The target is a DUF5666 domain-containing protein from Cyanophyceae.

Target sequence: MSNVQLTGTIQRVTLGMGAWTLVTDQGDTYELHRPPADLCTAGLAVRVQGQIRSDIATLAMVGPVLEIKTFSVTQ

Starting nanobody, numbered sequentially along its chain: EVQLVESGGGVVQPGGSLRLSCAASGFTLRKYILYWYRQAAGIERELIASINTGRNPEYVKSVKGRFTISRDNSENTMYLQMNSLRAEDTGLYYCATLDIRRAGDLTISHWGQGTLVTVSS

All structures here are computed models of target and binder, and the binding outcomes are predictions drawn from them, not measurements.

Would methionine in place of the binder's Tyr35 disrupt binding to the target?

Yes, predicted binding is weaker, so the starting design remains the current lead. In CDR1, Tyr35 rests against the target's Leu15 and Met61 and forms a hydrogen bond with the backbone of its Ala60. The variant cannot be placed reliably on the target. Methionine is hydrophobic but has neither the ring nor the hydroxyl, which probably accounts for the loss.

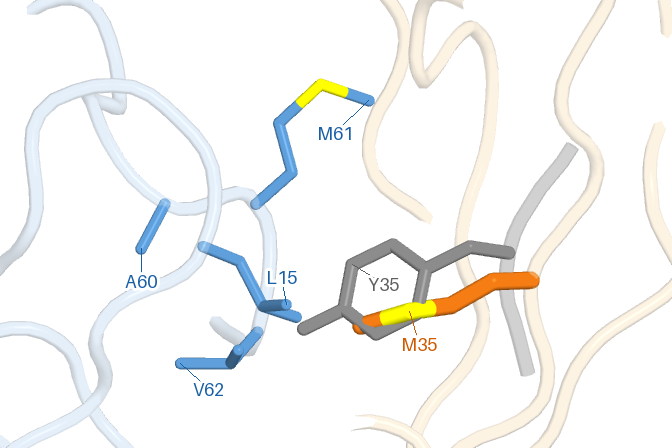
Methionine (orange) in place of binder Tyr35 (gray), with target Leu15, Ala60, Met61 and Val62 in blue. Dashes in these pictures mark polar contacts in a single prediction; only those that persist from model to model count as bonds in the text.

Should valine in place of the binder's Tyr35, together with arginine in place of its Leu106, go into affinity maturation?

No; the pair is predicted to undermine binding severely and is left out. Besides removing the tyrosine, it alters a CDR3 residue that lies against target Gln11 and Val13 and pairs its backbone with target Arg12 and Thr14. No trustworthy complex emerges, and this round cannot divide the blame between the mutations.

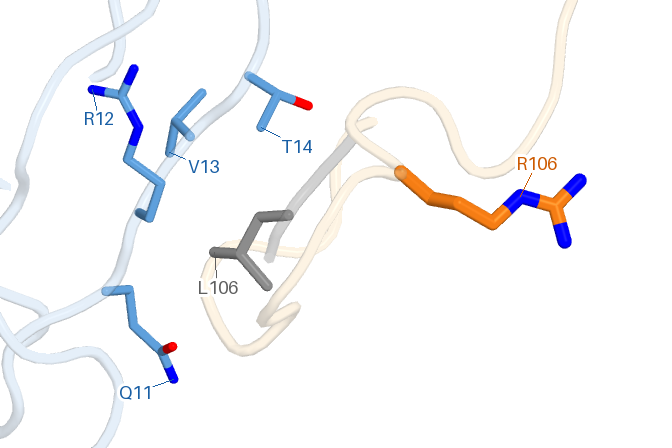
Arginine in place of binder Leu106, laid onto the earlier design's pose beside target Gln11, Arg12, Val13 and Thr14.

With tryptophan in place of the binder's Thr107, which way does binding move?

Downward: modelled binding deteriorates, and the threonine stays. Both side chains at this CDR3 position only graze the target's Thr14 and Leu15. The large ring gains no real packing, but the contacts do not explain why it does worse.

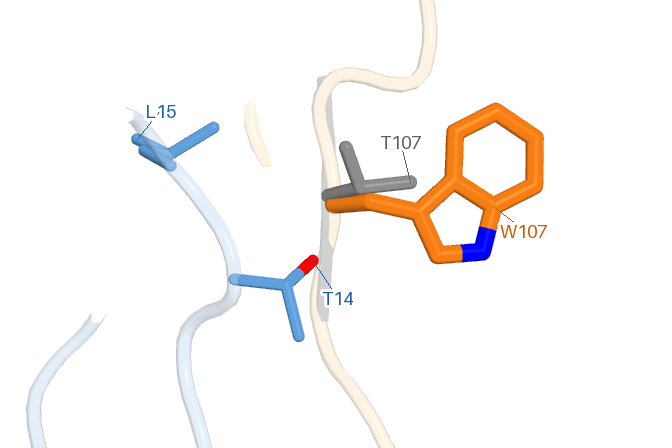
Tryptophan in place of binder Thr107, with target Thr14 and Leu15.

May I ask whether phenylalanine in place of the binder's Ile33 reduces its hold on the target?

Yes, the predicted hold is greatly reduced, and the mutation is dropped. Ile33, in CDR1, nestles against target Thr29 and Val62, whereas the variant finds no convincing binding arrangement. Both residues are hydrophobic, so the likely problem is shape: a rigid aromatic ring may not fit where the smaller branched chain does.

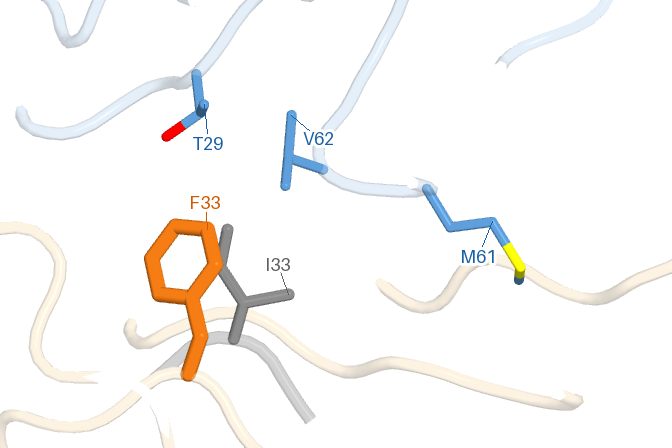
Phenylalanine in place of binder Ile33, with target Thr29, Met61 and Val62.

Would ordering the nanobody with lysine in place of Tyr35 give me a better binder than I have now?

No, it is expected to be a much worse one, so the current lead stands. Where this variant would sit is uncertain. Lysine presumably gives up the ring's contact with target Leu15 and Met61 while bringing a charge among those nonpolar side chains, where shedding its water is costly.

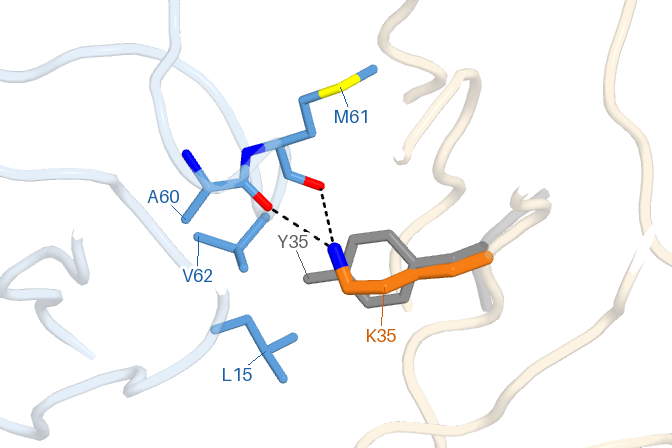
Lysine in place of binder Tyr35, with target Leu15, Ala60, Met61 and Val62.

Would arginine in place of the binder's Glu58, plus glutamate in place of its Gly104, disrupt binding?

Yes, computed binding is badly disrupted, and neither mutation is kept. Glu58 in CDR2 leans on target Met61 and Gly63, while Gly104 in CDR3 just brushes target Gln11. The variant has no dependable modelled position. The charge reversal, the loss of glycine's flexibility or the added acid could each be responsible.

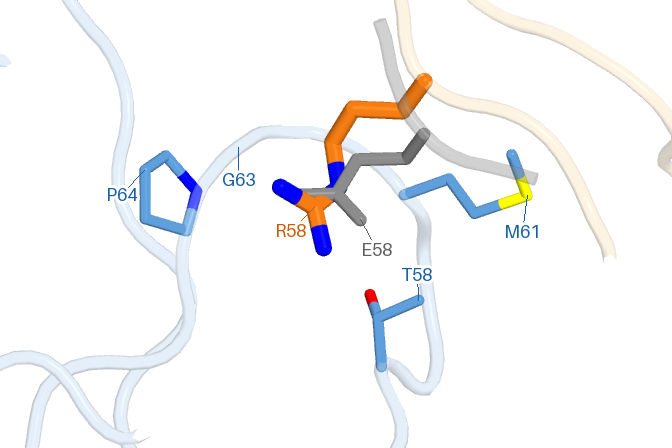
Arginine in place of binder Glu58, with target Thr58, Met61, Gly63 and Pro64.

Does serine in place of the binder's Glu58 belong in affinity maturation?

Yes; it boosts predicted binding, and this variant becomes the current lead. Serine still meets target Met61 but no longer reaches Gly63, and the binder's framework residue Val60 also loses its contact with Met61. Added packing therefore cannot explain the gain. One possibility is that removing a charge beside this largely nonpolar target loop makes the surface easier to bury.

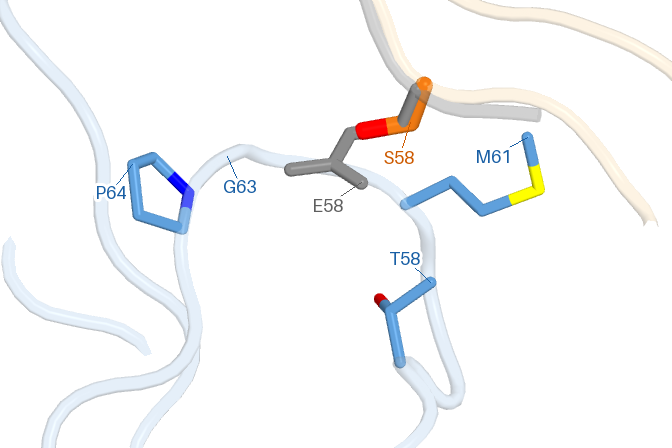
Serine in place of binder Glu58, with target Thr58, Met61, Gly63 and Pro64.

In which direction, if any, does threonine in place of the binder's Asn52 shift binding?

Downward: predicted binding declines, so asparagine is retained. From CDR2, Asn52 makes hydrogen bonds to target Thr29 and to the backbone of target Val62. Threonine makes neither, merely skimming those residues and Gly63. Although it is polar too, its shorter, branched side chain probably cannot span the same partners.

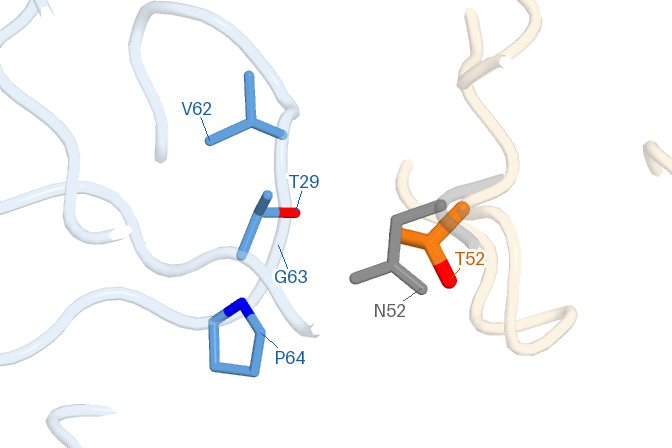
Threonine in place of binder Asn52, with target Thr29, Val62, Gly63 and Pro64.

If you don't mind my asking, does the binder lose grip with leucine in place of its Tyr35 and asparagine in place of its Arg102?

Yes, the modelled grip is far weaker, and both mutations are discarded. No reliable structure shows the new contacts. Arg102 in CDR3 hardly reaches target Gln11, so suspicion falls on losing the tyrosine's ring and its bond to target Ala60. That fits the other results at position 35, though this round does not isolate it.

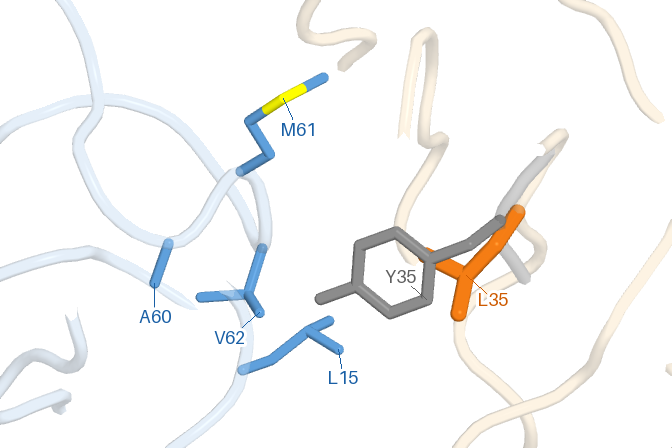
Leucine in place of binder Tyr35, with target Leu15, Ala60, Met61 and Val62.

Would I get a better binder by ordering tyrosine in place of the nanobody's Thr107?

No, the prediction is a roughly equivalent binder, and the current lead is unchanged. Threonine has glancing contact with target Thr14 and Leu15, and tyrosine with Thr14 alone. Next door, binder Leu106 stops pressing against target Arg12. As with tryptophan, an aromatic ring seems to find nothing useful to cover here.

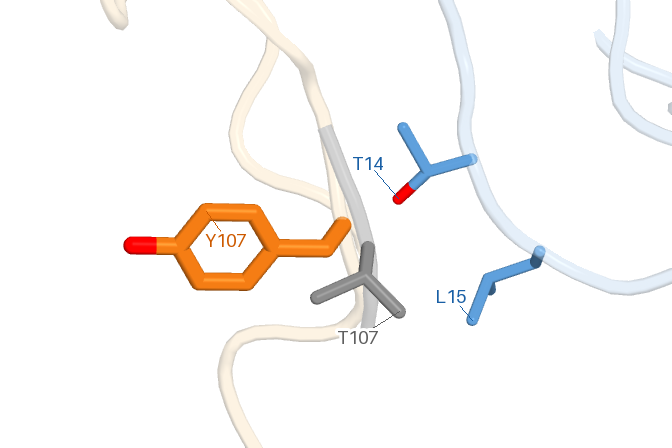
Tyrosine in place of binder Thr107, with target Thr14 and Leu15.

Is binding disrupted by methionine in place of the binder's Ser50?

Yes, severely, according to the prediction, so serine stays. This small CDR2 residue sits against target Met61 and hydrogen-bonds to its backbone. Methionine lacks the hydroxyl and needs much more room. The variant cannot be positioned with confidence, plausibly because it both loses the bond and crowds the target loop.

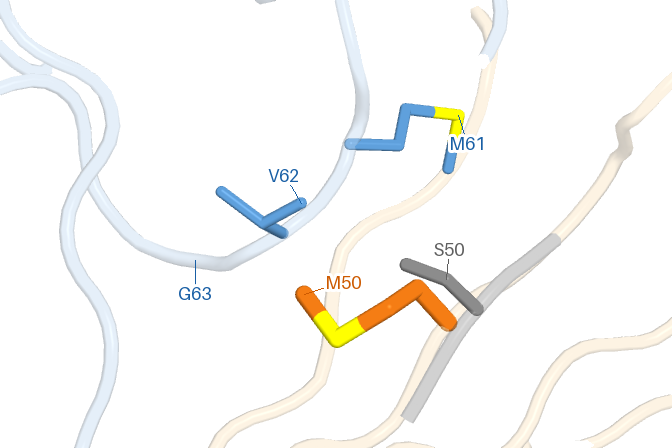
Methionine in place of binder Ser50, with target Met61, Val62 and Gly63.

Now that the binder carries Ser58, should lysine in place of its Tyr35 go into affinity maturation?

No; it again undermines predicted binding heavily and is set aside. The tyrosine's contacts with target Leu15, Ala60 and Met61 give way to an uncertain complex. The improvement at binder position 58 apparently cannot compensate for a charged chain where the ring belongs.

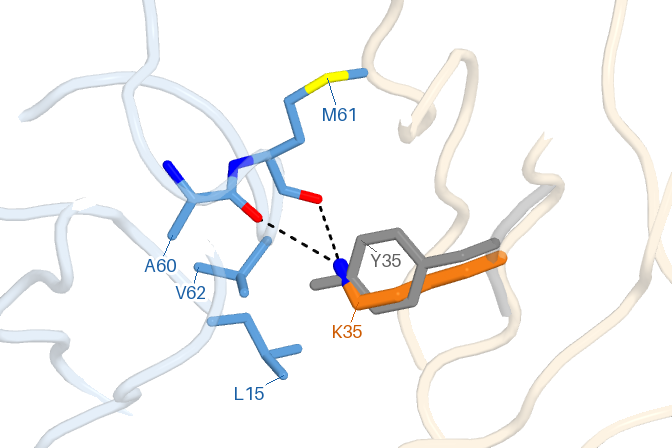
Lysine in place of binder Tyr35, beside target Leu15, Ala60, Met61 and Val62.

For the binder with isoleucine in place of Ser58, does binding go up or down?

Neither: computed binding is about the same, and the current lead keeps serine. Isoleucine preserves the contact with target Met61 and adds one with Gly63. Glutamate touches both as well yet fares worse than serine, which suggests that being uncharged matters more here than being small.

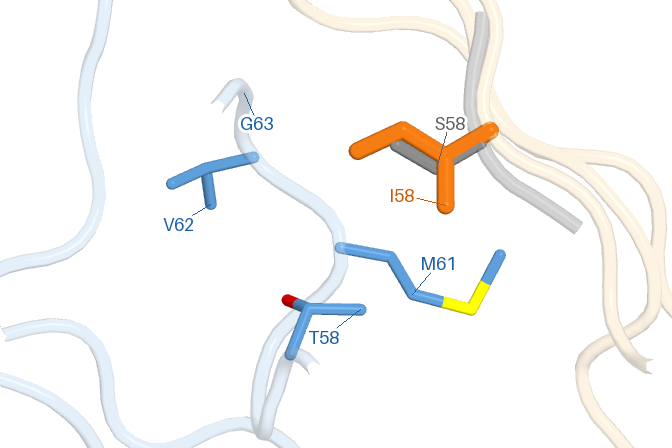
Isoleucine in place of binder Ser58, with target Thr58, Met61, Val62 and Gly63.

Might I ask whether leucine in place of the binder's Arg102 loosens its hold?

No, the predicted hold is essentially unaffected, and the mutation is not adopted. Arginine's faint contact with target Gln11 is replaced by a hydrogen bond from the leucine's backbone to that residue. The bond brings no evident net gain, and neither side chain appears to contribute much.

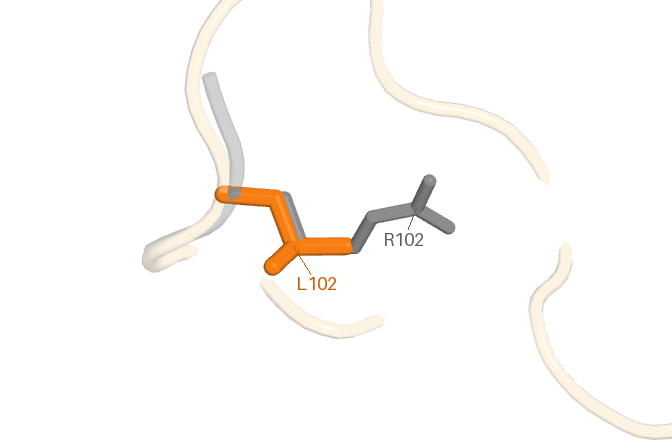
Leucine in place of binder Arg102, with no target residue near enough to be drawn.

If I order glutamate in place of the nanobody's Asn52, will I have a better binder?

No, a far worse one is predicted, so Asn52 remains. Its hydrogen bonds link target Thr29 and Val62, and with glutamate there is no credible model of the complex. Asparagine's amide can donate a hydrogen bond to a backbone carbonyl, which the longer, charged glutamate cannot. Repulsion from nearby target Asp28 may add to the penalty.

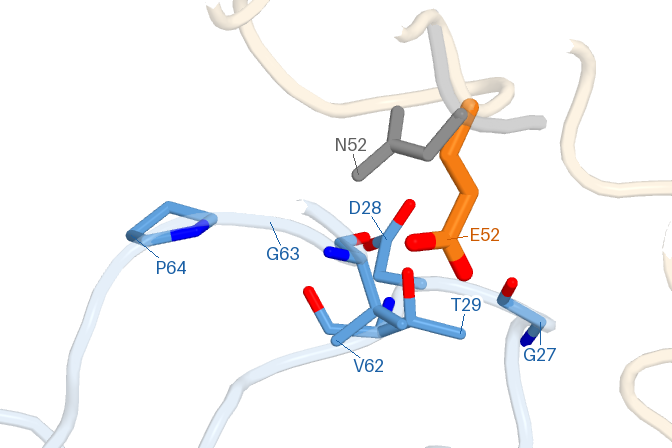
Glutamate in place of binder Asn52, laid onto the earlier design's pose near target Gly27, Asp28, Thr29 and Val62 to Pro64.

Would methionine in place of the binder's Tyr59, combined with serine in place of its Leu106, disrupt binding?

No, modelled binding looks undisturbed, though the pair is not carried forward. Position 59 in CDR2 scarcely meets target Met61 with either residue. Ser106 gives up leucine's packing against target Gln11 and Arg12, but keeps the Val13 contact and the backbone hydrogen bonds with Arg12 and Thr14. Binder Leu98 also gains contact with target Leu15. Backbone pairing may thus matter more at 106 than the leucine side chain does, although compensation cannot be excluded.

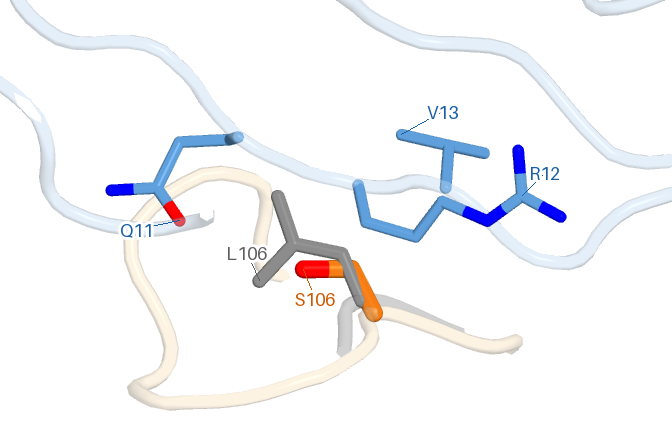
Serine in place of binder Leu106, with target Gln11, Arg12 and Val13.

Is tyrosine in place of the binder's Asn56 worth taking into affinity maturation?

Yes; it is predicted to strengthen binding and joins Ser58 in the current lead. Asn56, in CDR2, has no lasting contact with the target, whereas tyrosine settles against target Gly63 and Pro64. Glycine's exposed backbone and proline's ring are good partners for an aromatic face, so this new contact probably supplies the gain.

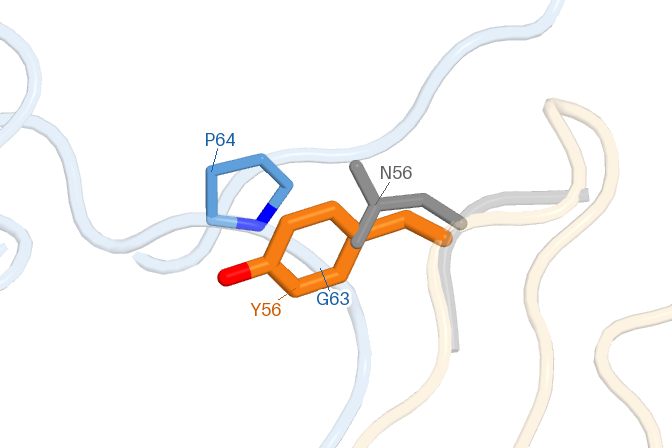
Tyrosine in place of binder Asn56, with target Gly63 and Pro64.

Which way does binding go with histidine in place of the binder's Lys31 and asparagine in place of its Ser58?

Upward: predicted binding improves, and both mutations enter the current lead. Neither lysine nor histidine at this CDR1 position engages the target steadily, and Asn58 meets target Met61 as serine does. In the binder's CDR3, Ile100 gains contact with target Gly27 while Leu98 loses it with target Val13. These shifts do not clearly explain the result, and neither mutation can be credited alone.

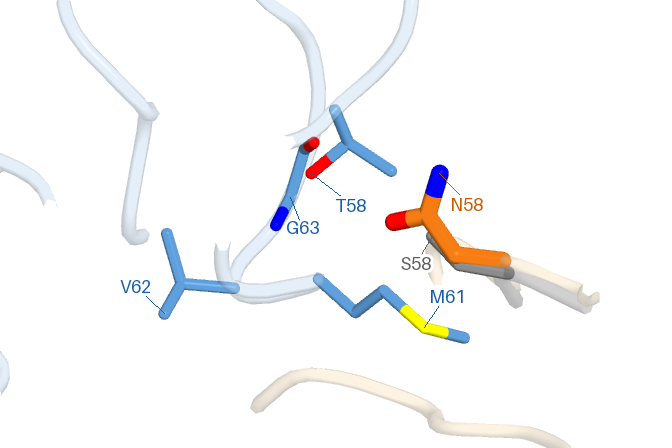
Asparagine in place of binder Ser58, with target Thr58, Met61, Val62 and Gly63.

Which design comes out best overall?

It is the nanobody with histidine in place of Lys31, tyrosine in place of Asn56 and asparagine in place of the original Glu58. It is predicted to bind far better than the starting design, and its interface is modelled with confidence.

Its sequence is: EVQLVESGGGVVQPGGSLRLSCAASGFTLRHYILYWYRQAAGIERELIASINTGRYPNYVKSVKGRFTISRDNSENTMYLQMNSLRAEDTGLYYCATLDIRRAGDLTISHWGQGTLVTVSS

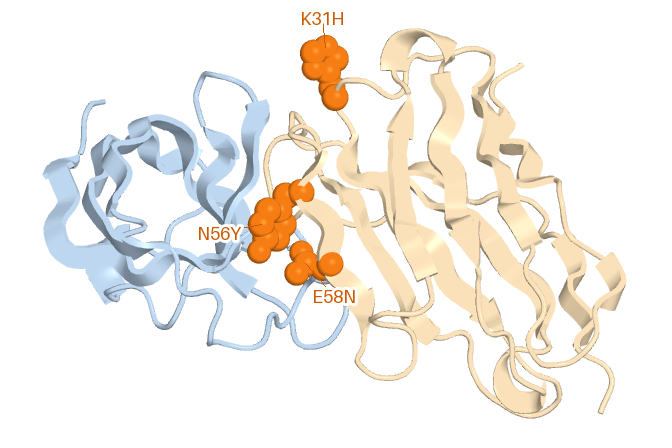
The whole final complex, with the target in pale blue, the binder in pale orange and the side chains that differ from the start as orange spheres.

What does this target want from a binder?

The predictions favor a close, uncharged fit around the target loop from Ala60 to Pro64. Target Met61 is central, surrounded by binder Tyr35, Leu47, Ser50, Asn58 and Val60. On the binder, the preferred side chains are tyrosine at 35 for its ring and hydroxyl, compact hydrophobic isoleucine at 33, small hydrogen-bonding serine at 50, and asparagine at 52 to bridge target Thr29 and Val62. Tyrosine at 56 extends the interface over target Gly63 and Pro64, while position 58 accepts neutral residues of several shapes.

Along the target's Gln11 to Leu15, the models favor backbone pairing through binder position 106, where leucine appears replaceable by serine. Binder Leu98 and Ile108 cover target Leu15, and binder Asp105 lies against target Arg12 and Thr14. Nearby, binder Ile100 meets target Val23, Gly27 and Thr29, and binder Thr53 bonds to the Gly27 backbone. These supporting positions are not varied, so their preferences remain open.

The predictions argue against replacing binder Tyr35 or Asn52, especially with the charged residues tried, against extra bulk at 33 or 50, and probably against charge at 58. They offer no reward for leucine at 102 or an aromatic ring at 107. An added ring is favored at 56, where it has a target surface to lie on and displaces no existing contact.